# Nanobody mutations at the interface with a Shewanella helix-turn-helix protein

The target is a helix-turn-helix domain-containing protein from Shewanella, possibly a single domain of it: MQLHEKGRFRMAKAAAASGAKLLAMGRRLRQMTQEEVASAYGVNVKTYRRWEKGQSPVPYDDLCAICADIFALDLFNLRGLADAA

The starting binder is a nanobody, numbered sequentially rather than by an antibody scheme: QVQLVETGGGLVQAGGSLRLSCAASGRTISSYAMAWFRQAPGTEREFVALITPKDFTLYADSVKGRFVISRDNDKNMAYLQMNSLKSEDTAIYYCGAIDIRRLNLPLSPSGYSYWGQGTQVTVSS

Predicted structure:
């Protein structure tokens, strides 16, 4: 597959991998289980676990909603923390 | 209200070690994220380390492998073990705290509700 633009390809791949890391980081900071997050958000726990493992990319809207509504964390600062960890 | 007091700062030669303590009072810290920040003259207060109630830890890249944050909820204490100290570690070290449910900006000083007065760490070369 030819890279369309290095920035676009990097963004898509980074979103899949870093989305998983952001979910795991936010959940651990809030001391929640995966089941608790899935239940609170209203998604199947197996789907949520695949998101956290990076086996399926978490859609951006779901990542934003979980971070804002479940974790109550600013996504940009959470990304900074995850990158520094 | 939580009051925080840092101790354990001092003068140490490069390569040496120090252990900072942060004593909390007013409330138990069992539900609090505890963090260390530091500030050198002419700079902004920068993140050093964070520990959550269930012992999840994060470190600034500059201190990873040399510093260890810990907590003792029974004694209402947080600690920063600083090993292999370098001159660039010279700063005033501050302990910060926030209820974990309110933590939003973990890498920013504005993300914390309570602060100690700071303790000076000076590393001579």
């Amino acid at each position: 597959m030819q890279l369309h633009e290095k920035g676009r390809f990097r963004m898509a791949k980074a979103a899949a991998a870093s989305g998983a890391k952001l979910l795991a980081m936010g959940r651990r900071l809030r001391q929640m289980t995966q089941e608790e997050v899935a239940s609170a958000y209203g998604v199947n726990v197996k789907t949520y676990r695949r998101w956290e493992k990076g086996q399926s990319p978490v859609p951006y809207d779901d990542l934003c909603a979980i971070c804002a509504d479940i974790f109550a964390l600013d996504l940009f600062n959470l990304r900074g923390l995850a990158d520094a960890a | 209200q939580v009051q925080l007091v840092e101790t354990g700062g001092g003068l140490v030669q490069a390569g040496g070690s120090l252990r900072l303590s942060c004593a909390a009072s007013g409330r138990t810290i069992s539900s609090y994220a505890m963090a260390w920040f530091r500030q050198a003259p002419g700079t902004e207060r920068e993140f050093v380390a964070l520990i959550t109630p269930k012992d999840f830890t994060l470190y600034a890249d500059s201190v990873k492998g040399r510093f260890v944050i810990s907590r003792d909820n029974d004694k209402n204490m947080a600690y920063l073990q600083m090993n292999s100290l370098k001159s660039e570690d010279t700063a005033i070290y501050y302990c910060g705290a926030i209820d974990i449910r309110r933590l939003n900006l973990p890498l920013s000083p504005s993300g914390y509700s309570y602060w100690g007065q700071g303790t000076q760490v000076t590393v001579s070369s």

All structures and outcomes described here are computed predictions, and none has been measured.

## The loops around target Leu29, Arg30 and Gln31

The first trial puts methionine in place of the binder's Thr52 (CDR2), which rests against target Leu29, and phenylalanine in place of Leu105 (CDR3), which lies on target Asn77. One would expect this variant to bind more weakly than the starting design, which remains the current lead. Its position on the target is uncertain. Both side chains grow, so crowding is plausible at either site.

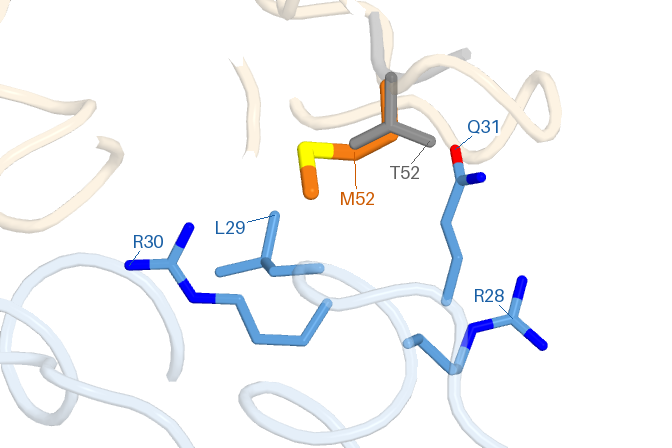
Methionine in place of Thr52, overlaid on the earlier pose near target Leu29 and Gln31, with the old side chain gray, the new one orange and target residues blue. In every panel, a dashed line is a polar contact in that particular model; the text goes by what most predictions agree on, which may be fewer bonds.

Next come aspartate in place of Thr52 and valine in place of Leu103, a CDR3 residue whose backbone hydrogen-bonds to target Arg30. The variant shows poorer predicted binding and has no reliable pose. A carboxylate may be ill suited to the nonpolar target Leu29, though valine could also disturb the loop.

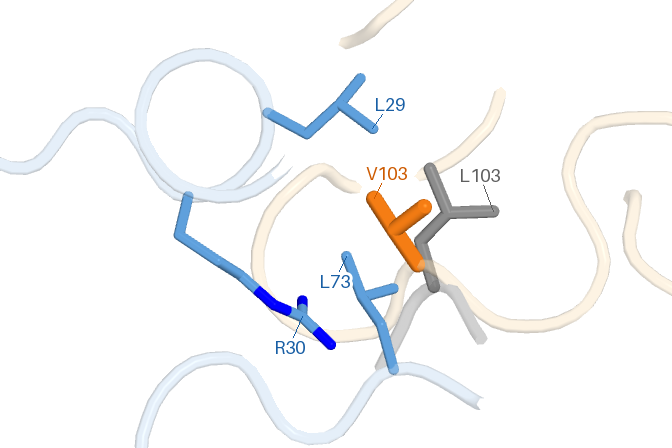
Valine in place of Leu103, with target Leu29, Arg30 and Leu73.

The third trial changes CDR2, with serine in place of Pro53, glycine in place of Lys54 and asparagine in place of Phe56. The proline and lysine touch target Gln31, the lysine adding a backbone hydrogen bond, while the phenylalanine covers target Met25, Arg28 and Leu29. With these mutations, affinity will probably decrease. The variant cannot be placed with confidence, perhaps because the loop loses both rigidity and nonpolar surface.

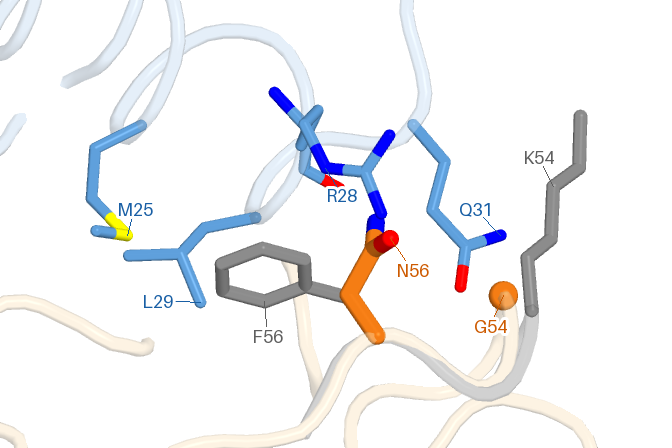
Asparagine in place of Phe56 and glycine in place of Lys54, overlaid on the earlier pose beside target Met25, Arg28, Leu29 and Gln31.

Tyrosine in place of Leu50, which only grazes target Leu29, is then combined with isoleucine in place of Lys54 and asparagine in place of Leu103, the partners of target Gln31 and Arg30. Weaker binding is expected than for the current lead. No dependable pose emerges, and the cause is unclear, since the original hydrogen bonds use backbone atoms that the new residues also have.

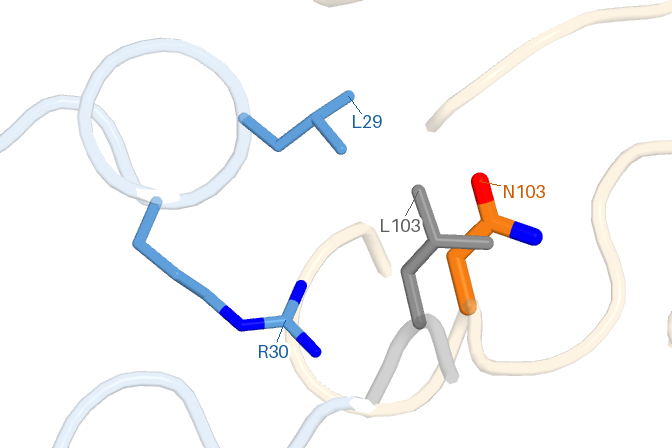
Asparagine in place of Leu103, with target Leu29 and Arg30.

The fifth trial puts tryptophan in place of Leu103, beside target Arg30, and tyrosine in place of Asn104, which touches target Leu73 and hydrogen-bonds to the backbone of target Asp74. Predicted binding is poorer, and the binding geometry is unresolved. Adjacent aromatic rings may be too bulky here, and tyrosine lacks the short amide that reached the target backbone.

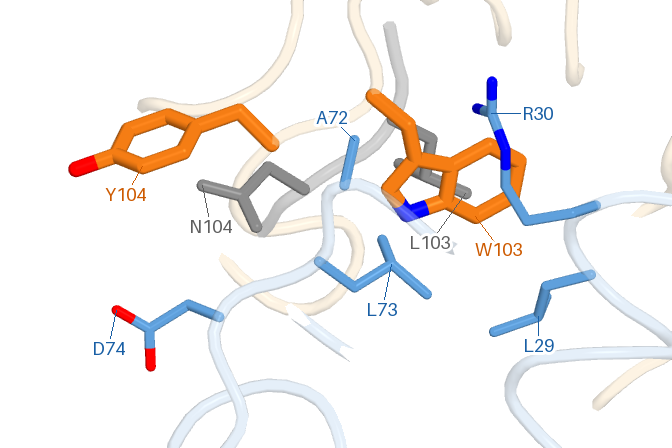
Tryptophan in place of Leu103 and tyrosine in place of Asn104, with target Arg30, Ala72, Leu73 and Asp74.

## The surface from target Leu81 to Leu29

Methionine in place of Tyr59, which brushes target Ala84, comes next with tyrosine in place of Pro106, which sits against target Leu81. Affinity will probably stay about the same, and the current lead is retained. These positions may tolerate change, but without a trustworthy pose the contacts cannot explain the result.

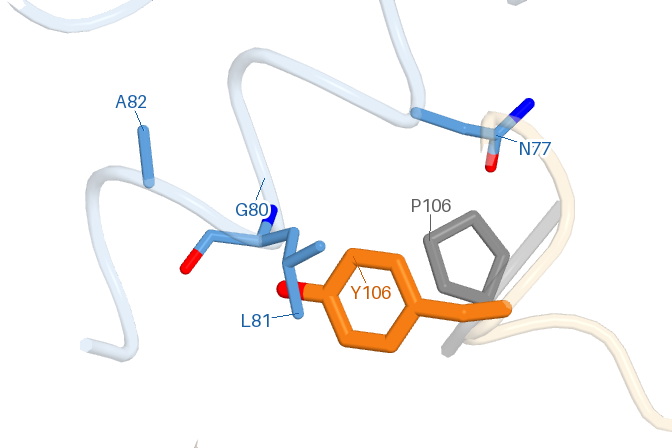
Tyrosine in place of Pro106, overlaid on the earlier pose near target Asn77, Gly80 and Leu81.

The seventh trial has serine in place of Leu103 and alanine in place of Pro106, which meet target Arg30 and Leu81, respectively. One would expect a looser hold on the target, and the pose is again uncertain. Every replacement of Leu103 so far belongs to a variant predicted to be weaker, so leucine may help shape the loop, although it is never changed alone.

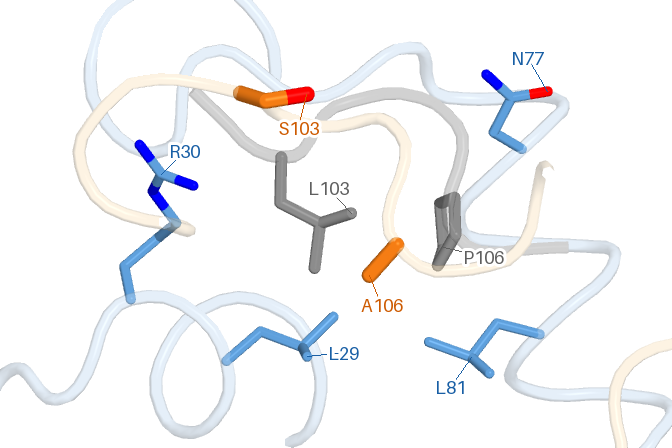
Serine in place of Leu103 and alanine in place of Pro106, with target Leu29, Arg30, Asn77 and Leu81.

Valine in place of Leu50 and isoleucine in place of Thr52 alter two residues facing target Leu29, the first marginally and the second in full contact. The variant shows poorer modelled binding, with no convincing placement. Both new residues are hydrophobic, which suggests that nonpolar character alone is insufficient here and that shape matters too.

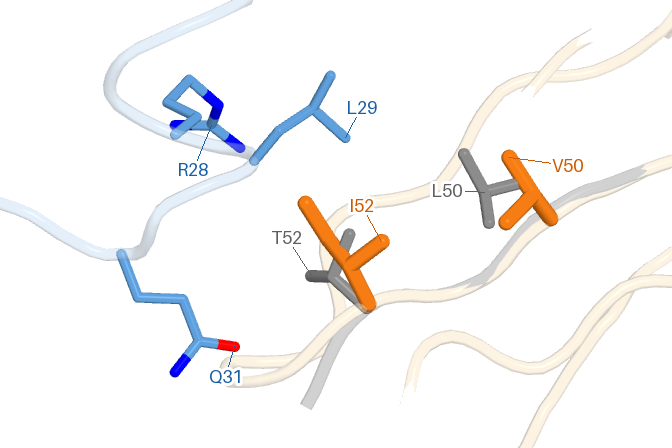
Isoleucine in place of Thr52 and valine in place of Leu50, overlaid on the earlier pose by target Arg28, Leu29 and Gln31.

The ninth trial introduces isoleucine in place of Leu58, aspartate in place of Ile100 and asparagine in place of Leu107. Leu58 contacts target Met25 and Leu81, Ile100 touches target Leu29 and hydrogen-bonds through its backbone to target Arg30, and Leu107 lies on target Leu81. Affinity will probably increase greatly, and this variant becomes the current lead.

Ile58 keeps the old contacts and also reaches target Leu29. Asn107 stays on target Leu81 and adds a backbone hydrogen bond to target Asn77, while Asp100 holds target Arg30 but leaves Leu29. Binder Asn104 gains hydrogen bonds to the backbone of target Ala72 and Asp74, and Pro106 reaches target Leu73. Binder Pro53 slips from target Gln31, Phe56 from target Met25, and Lys64 from target Ala85. Fuller nonpolar packing and a better-seated CDR3 may outweigh these losses, but no mutation can be credited individually.

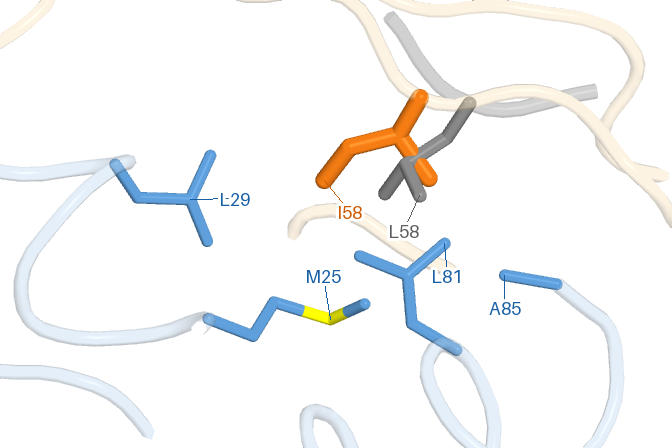
Isoleucine in place of Leu58, with target Met25, Leu29, Leu81 and Ala85.

## CDR3 along target Ala72 to Asn77

The new lead next receives leucine in place of Pro53, tyrosine in place of Leu105 and asparagine in place of Ser108. The proline now skims target Gln31, Leu105 rests on target Asp74 and Asn77, and the serine hydrogen-bonds to that Asn77. One would expect far weaker binding. No firm pose is found, and the larger residues may crowd target Asn77 or reshape CDR2.

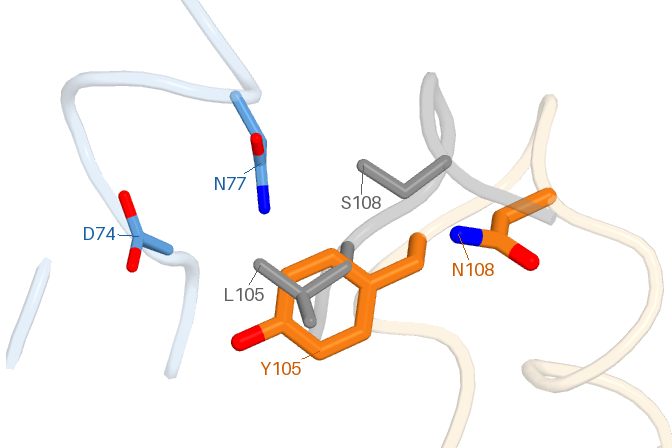
Tyrosine in place of Leu105 and asparagine in place of Ser108, with target Asp74 and Asn77.

The eleventh trial puts serine in place of Leu105 and leucine in place of Asn107, changing the residues that lie on target Asp74, Asn77 and Leu81. The variant shows much poorer predicted binding. Ser105 scarcely reaches target Asn77, and Leu107 touches target Leu81 and Ala84 but lacks the hydrogen bond to Asn77. Binder Asn104 trades its bond to target Ala72 for one to Arg30, and although Pro53 regains target Gln31, Phe47 leaves target Leu81 and Ile58 leaves target Leu29. A weakened grip around target Asn77 probably lets the interface shift.

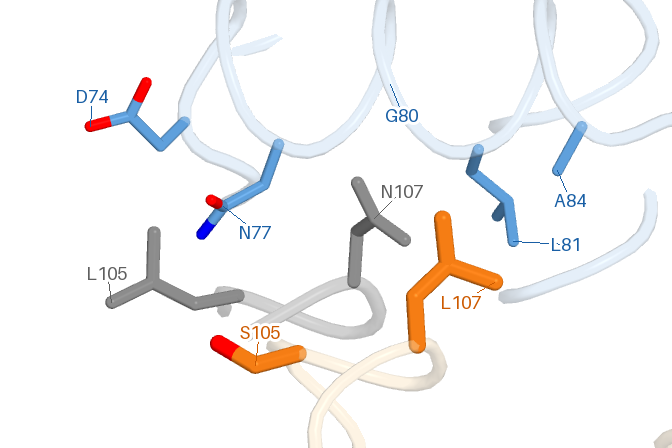
Leucine in place of Asn107 and serine in place of Leu105, with target Asp74, Asn77, Leu81 and Ala84.

Serine in place of Thr52 and methionine in place of Ile58, both at target Leu29, are then tested with lysine in place of Asn104, which engages target Ala72, Leu73 and Asp74. Affinity will probably fall sharply. Ser52 makes no lasting contact, Met58 keeps only target Leu81, and Lys104 keeps only the bond between its backbone and that of target Asp74. Binder Lys54, Asp61 and Pro106 also lose interactions with target Gln31, Ala84 and Leu81, respectively. The short branched side chains and the amide seem to provide a fit that these replacements cannot.

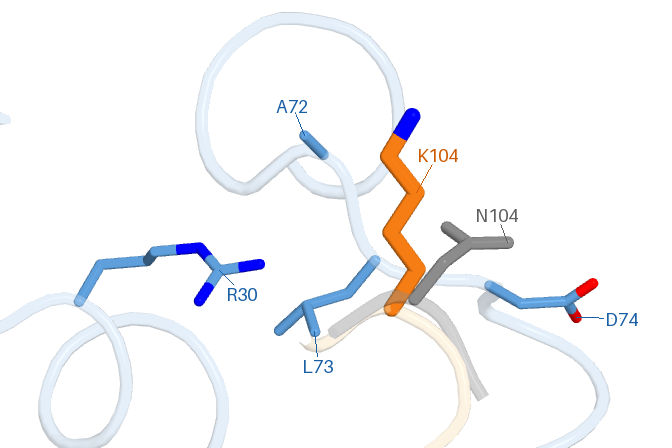
Lysine in place of Asn104, with target Arg30, Ala72, Leu73 and Asp74.

## CDR2 and CDR3 at target Arg28 to Gln31

The thirteenth trial combines asparagine in place of Phe56, which covers target Arg28 and Leu29, with isoleucine in place of Asp100, whose backbone bonds to target Arg30. One would expect this variant to bind much more weakly than the current lead. Asn56 touches only target Arg28, and Ile100 makes just glancing contacts. Binder Leu50 gains target Leu29 and Thr52 gains target Gln31, but Asn104 loses its hold on target Ala72 to Asp74. Removing the ring from target Leu29 may shift the whole binder.

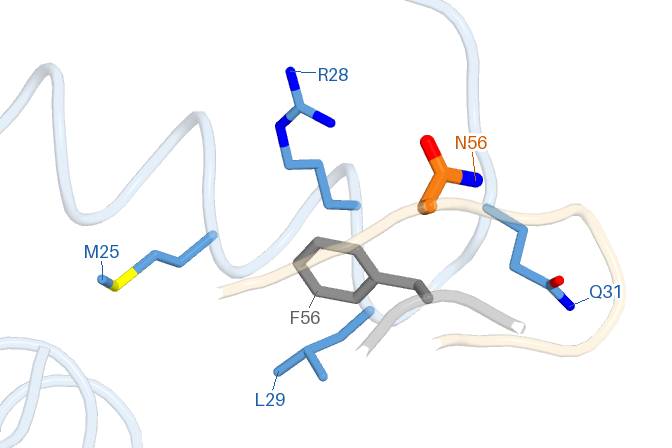
Asparagine in place of Phe56, with target Met25, Arg28, Leu29 and Gln31.

Isoleucine in place of Asp100, at target Arg30, is next paired with lysine in place of Arg102, which has no persistent target contact. The variant shows better predicted binding and becomes the current lead. Ile100 retains the backbone bond to target Arg30, and Lys102 stays clear of the target. Binder Leu50 settles against target Leu29, while Pro106 leaves target Leu73. These small changes do not clearly explain the gain. The result does suggest that Asn56 was the main liability in the previous trial, and that the ninth trial's gain did not depend on Asp100.

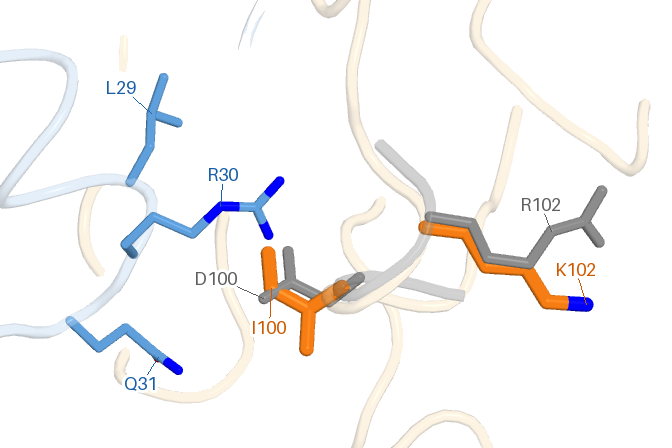
Isoleucine in place of Asp100 and lysine in place of Arg102, with target Leu29, Arg30 and Gln31.

This lead is then given leucine in place of Phe56, over target Arg28 and Leu29, and valine in place of Ile100, beside target Arg30. Affinity will probably drop steeply, and the complex has no well-defined pose. Both mutations are conservative, but leucine may be unable to match the ring's broad, flat surface. A contribution from valine cannot be excluded.

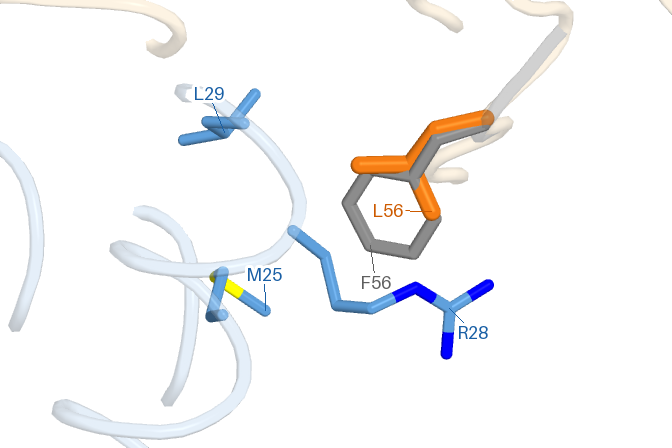
Leucine in place of Phe56, overlaid on the earlier pose near target Met25, Arg28 and Leu29.

The sixteenth trial has serine in place of Pro53, at the edge of target Gln31, and phenylalanine in place of Leu105, on target Asp74 and Asn77. Far weaker binding is expected, and the placement is doubtful. With the earlier tyrosine and serine variants, this hints that position 105 needs leucine's size and shape, though losing the proline may also loosen CDR2.

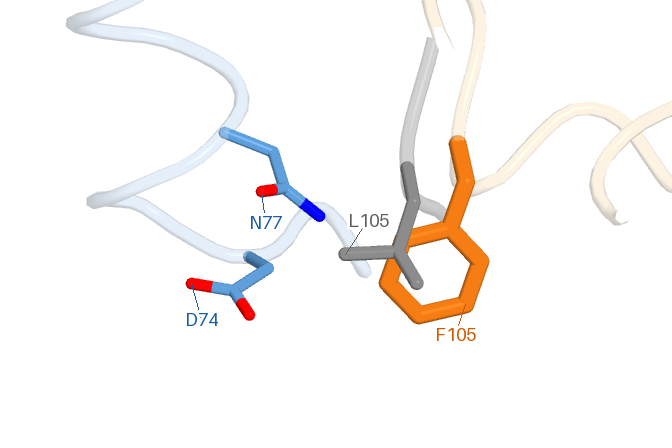
Phenylalanine in place of Leu105, with target Asp74 and Asn77.

Tryptophan in place of Leu50 and valine in place of Thr52, both against target Leu29, are combined with proline in place of Ser108, which hydrogen-bonds to target Asn77. Predicted binding is much poorer, and no credible pose results. Tryptophan may overfill the space, and proline has neither a hydroxyl nor a backbone NH with which to donate a hydrogen bond.

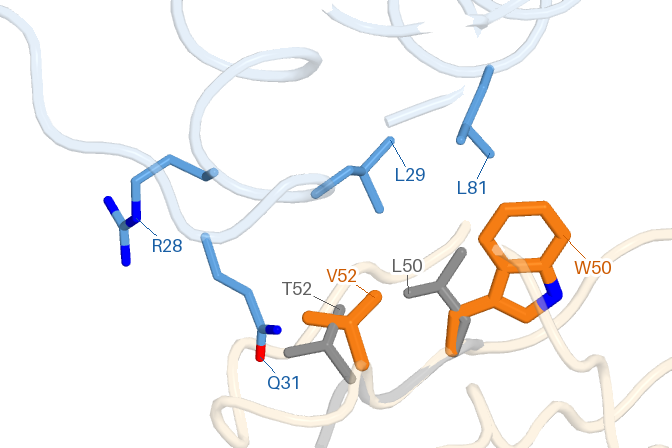
Tryptophan in place of Leu50 and valine in place of Thr52, overlaid on the earlier pose with target Arg28, Leu29, Gln31 and Leu81.

## The interface as a whole

The best design is that of the fourteenth trial, which has a confidently modelled interface and is predicted to bind far better than the start. It carries isoleucine in place of Leu58, lysine in place of Arg102 and asparagine in place of Leu107, with position 100 back at its original isoleucine.

Its sequence is: QVQLVETGGGLVQAGGSLRLSCAASGRTISSYAMAWFRQAPGTEREFVALITPKDFTIYADSVKGRFVISRDNDKNMAYLQMNSLKSEDTAIYYCGAIDIRKLNLPNSPSGYSYWGQGTQVTVSS

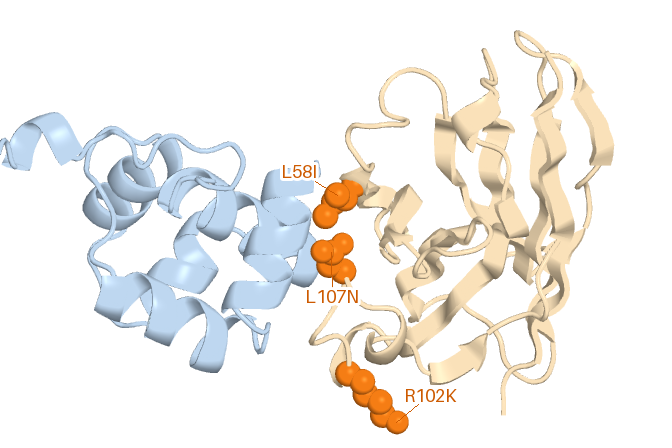
The final complex, with the target pale blue, the binder pale orange and side chains that differ from the start as orange spheres.

The predictions favor closely fitted cover for the target's nonpolar Met25, Leu29 and Leu81. Binder Ile58 spans all three, Phe56 lays a ring across target Arg28 and Leu29, Leu50 and Thr52 flank that leucine, and Phe47, Pro106 and Asn107 meet target Leu81.

Around this core, they favor loops shaped for hydrogen bonding. The backbones of binder Lys54, Ile100, Leu103 and Asp61 engage target Gln31, Arg30 and Ala84. Compact polar residues suit the stretch from target Ala72 to Asn77, with binder Asn104 along the target backbone, Asn107 and Ser108 at target Asn77, and the aliphatic Leu105 between them.

The predictions disfavor removing the ring at binder position 56, replacing Thr52 or Leu103, putting bulky residues at 50 or 104, and using an aromatic or very small residue at 105. Because every trial combines mutations, each of these preferences remains an inference.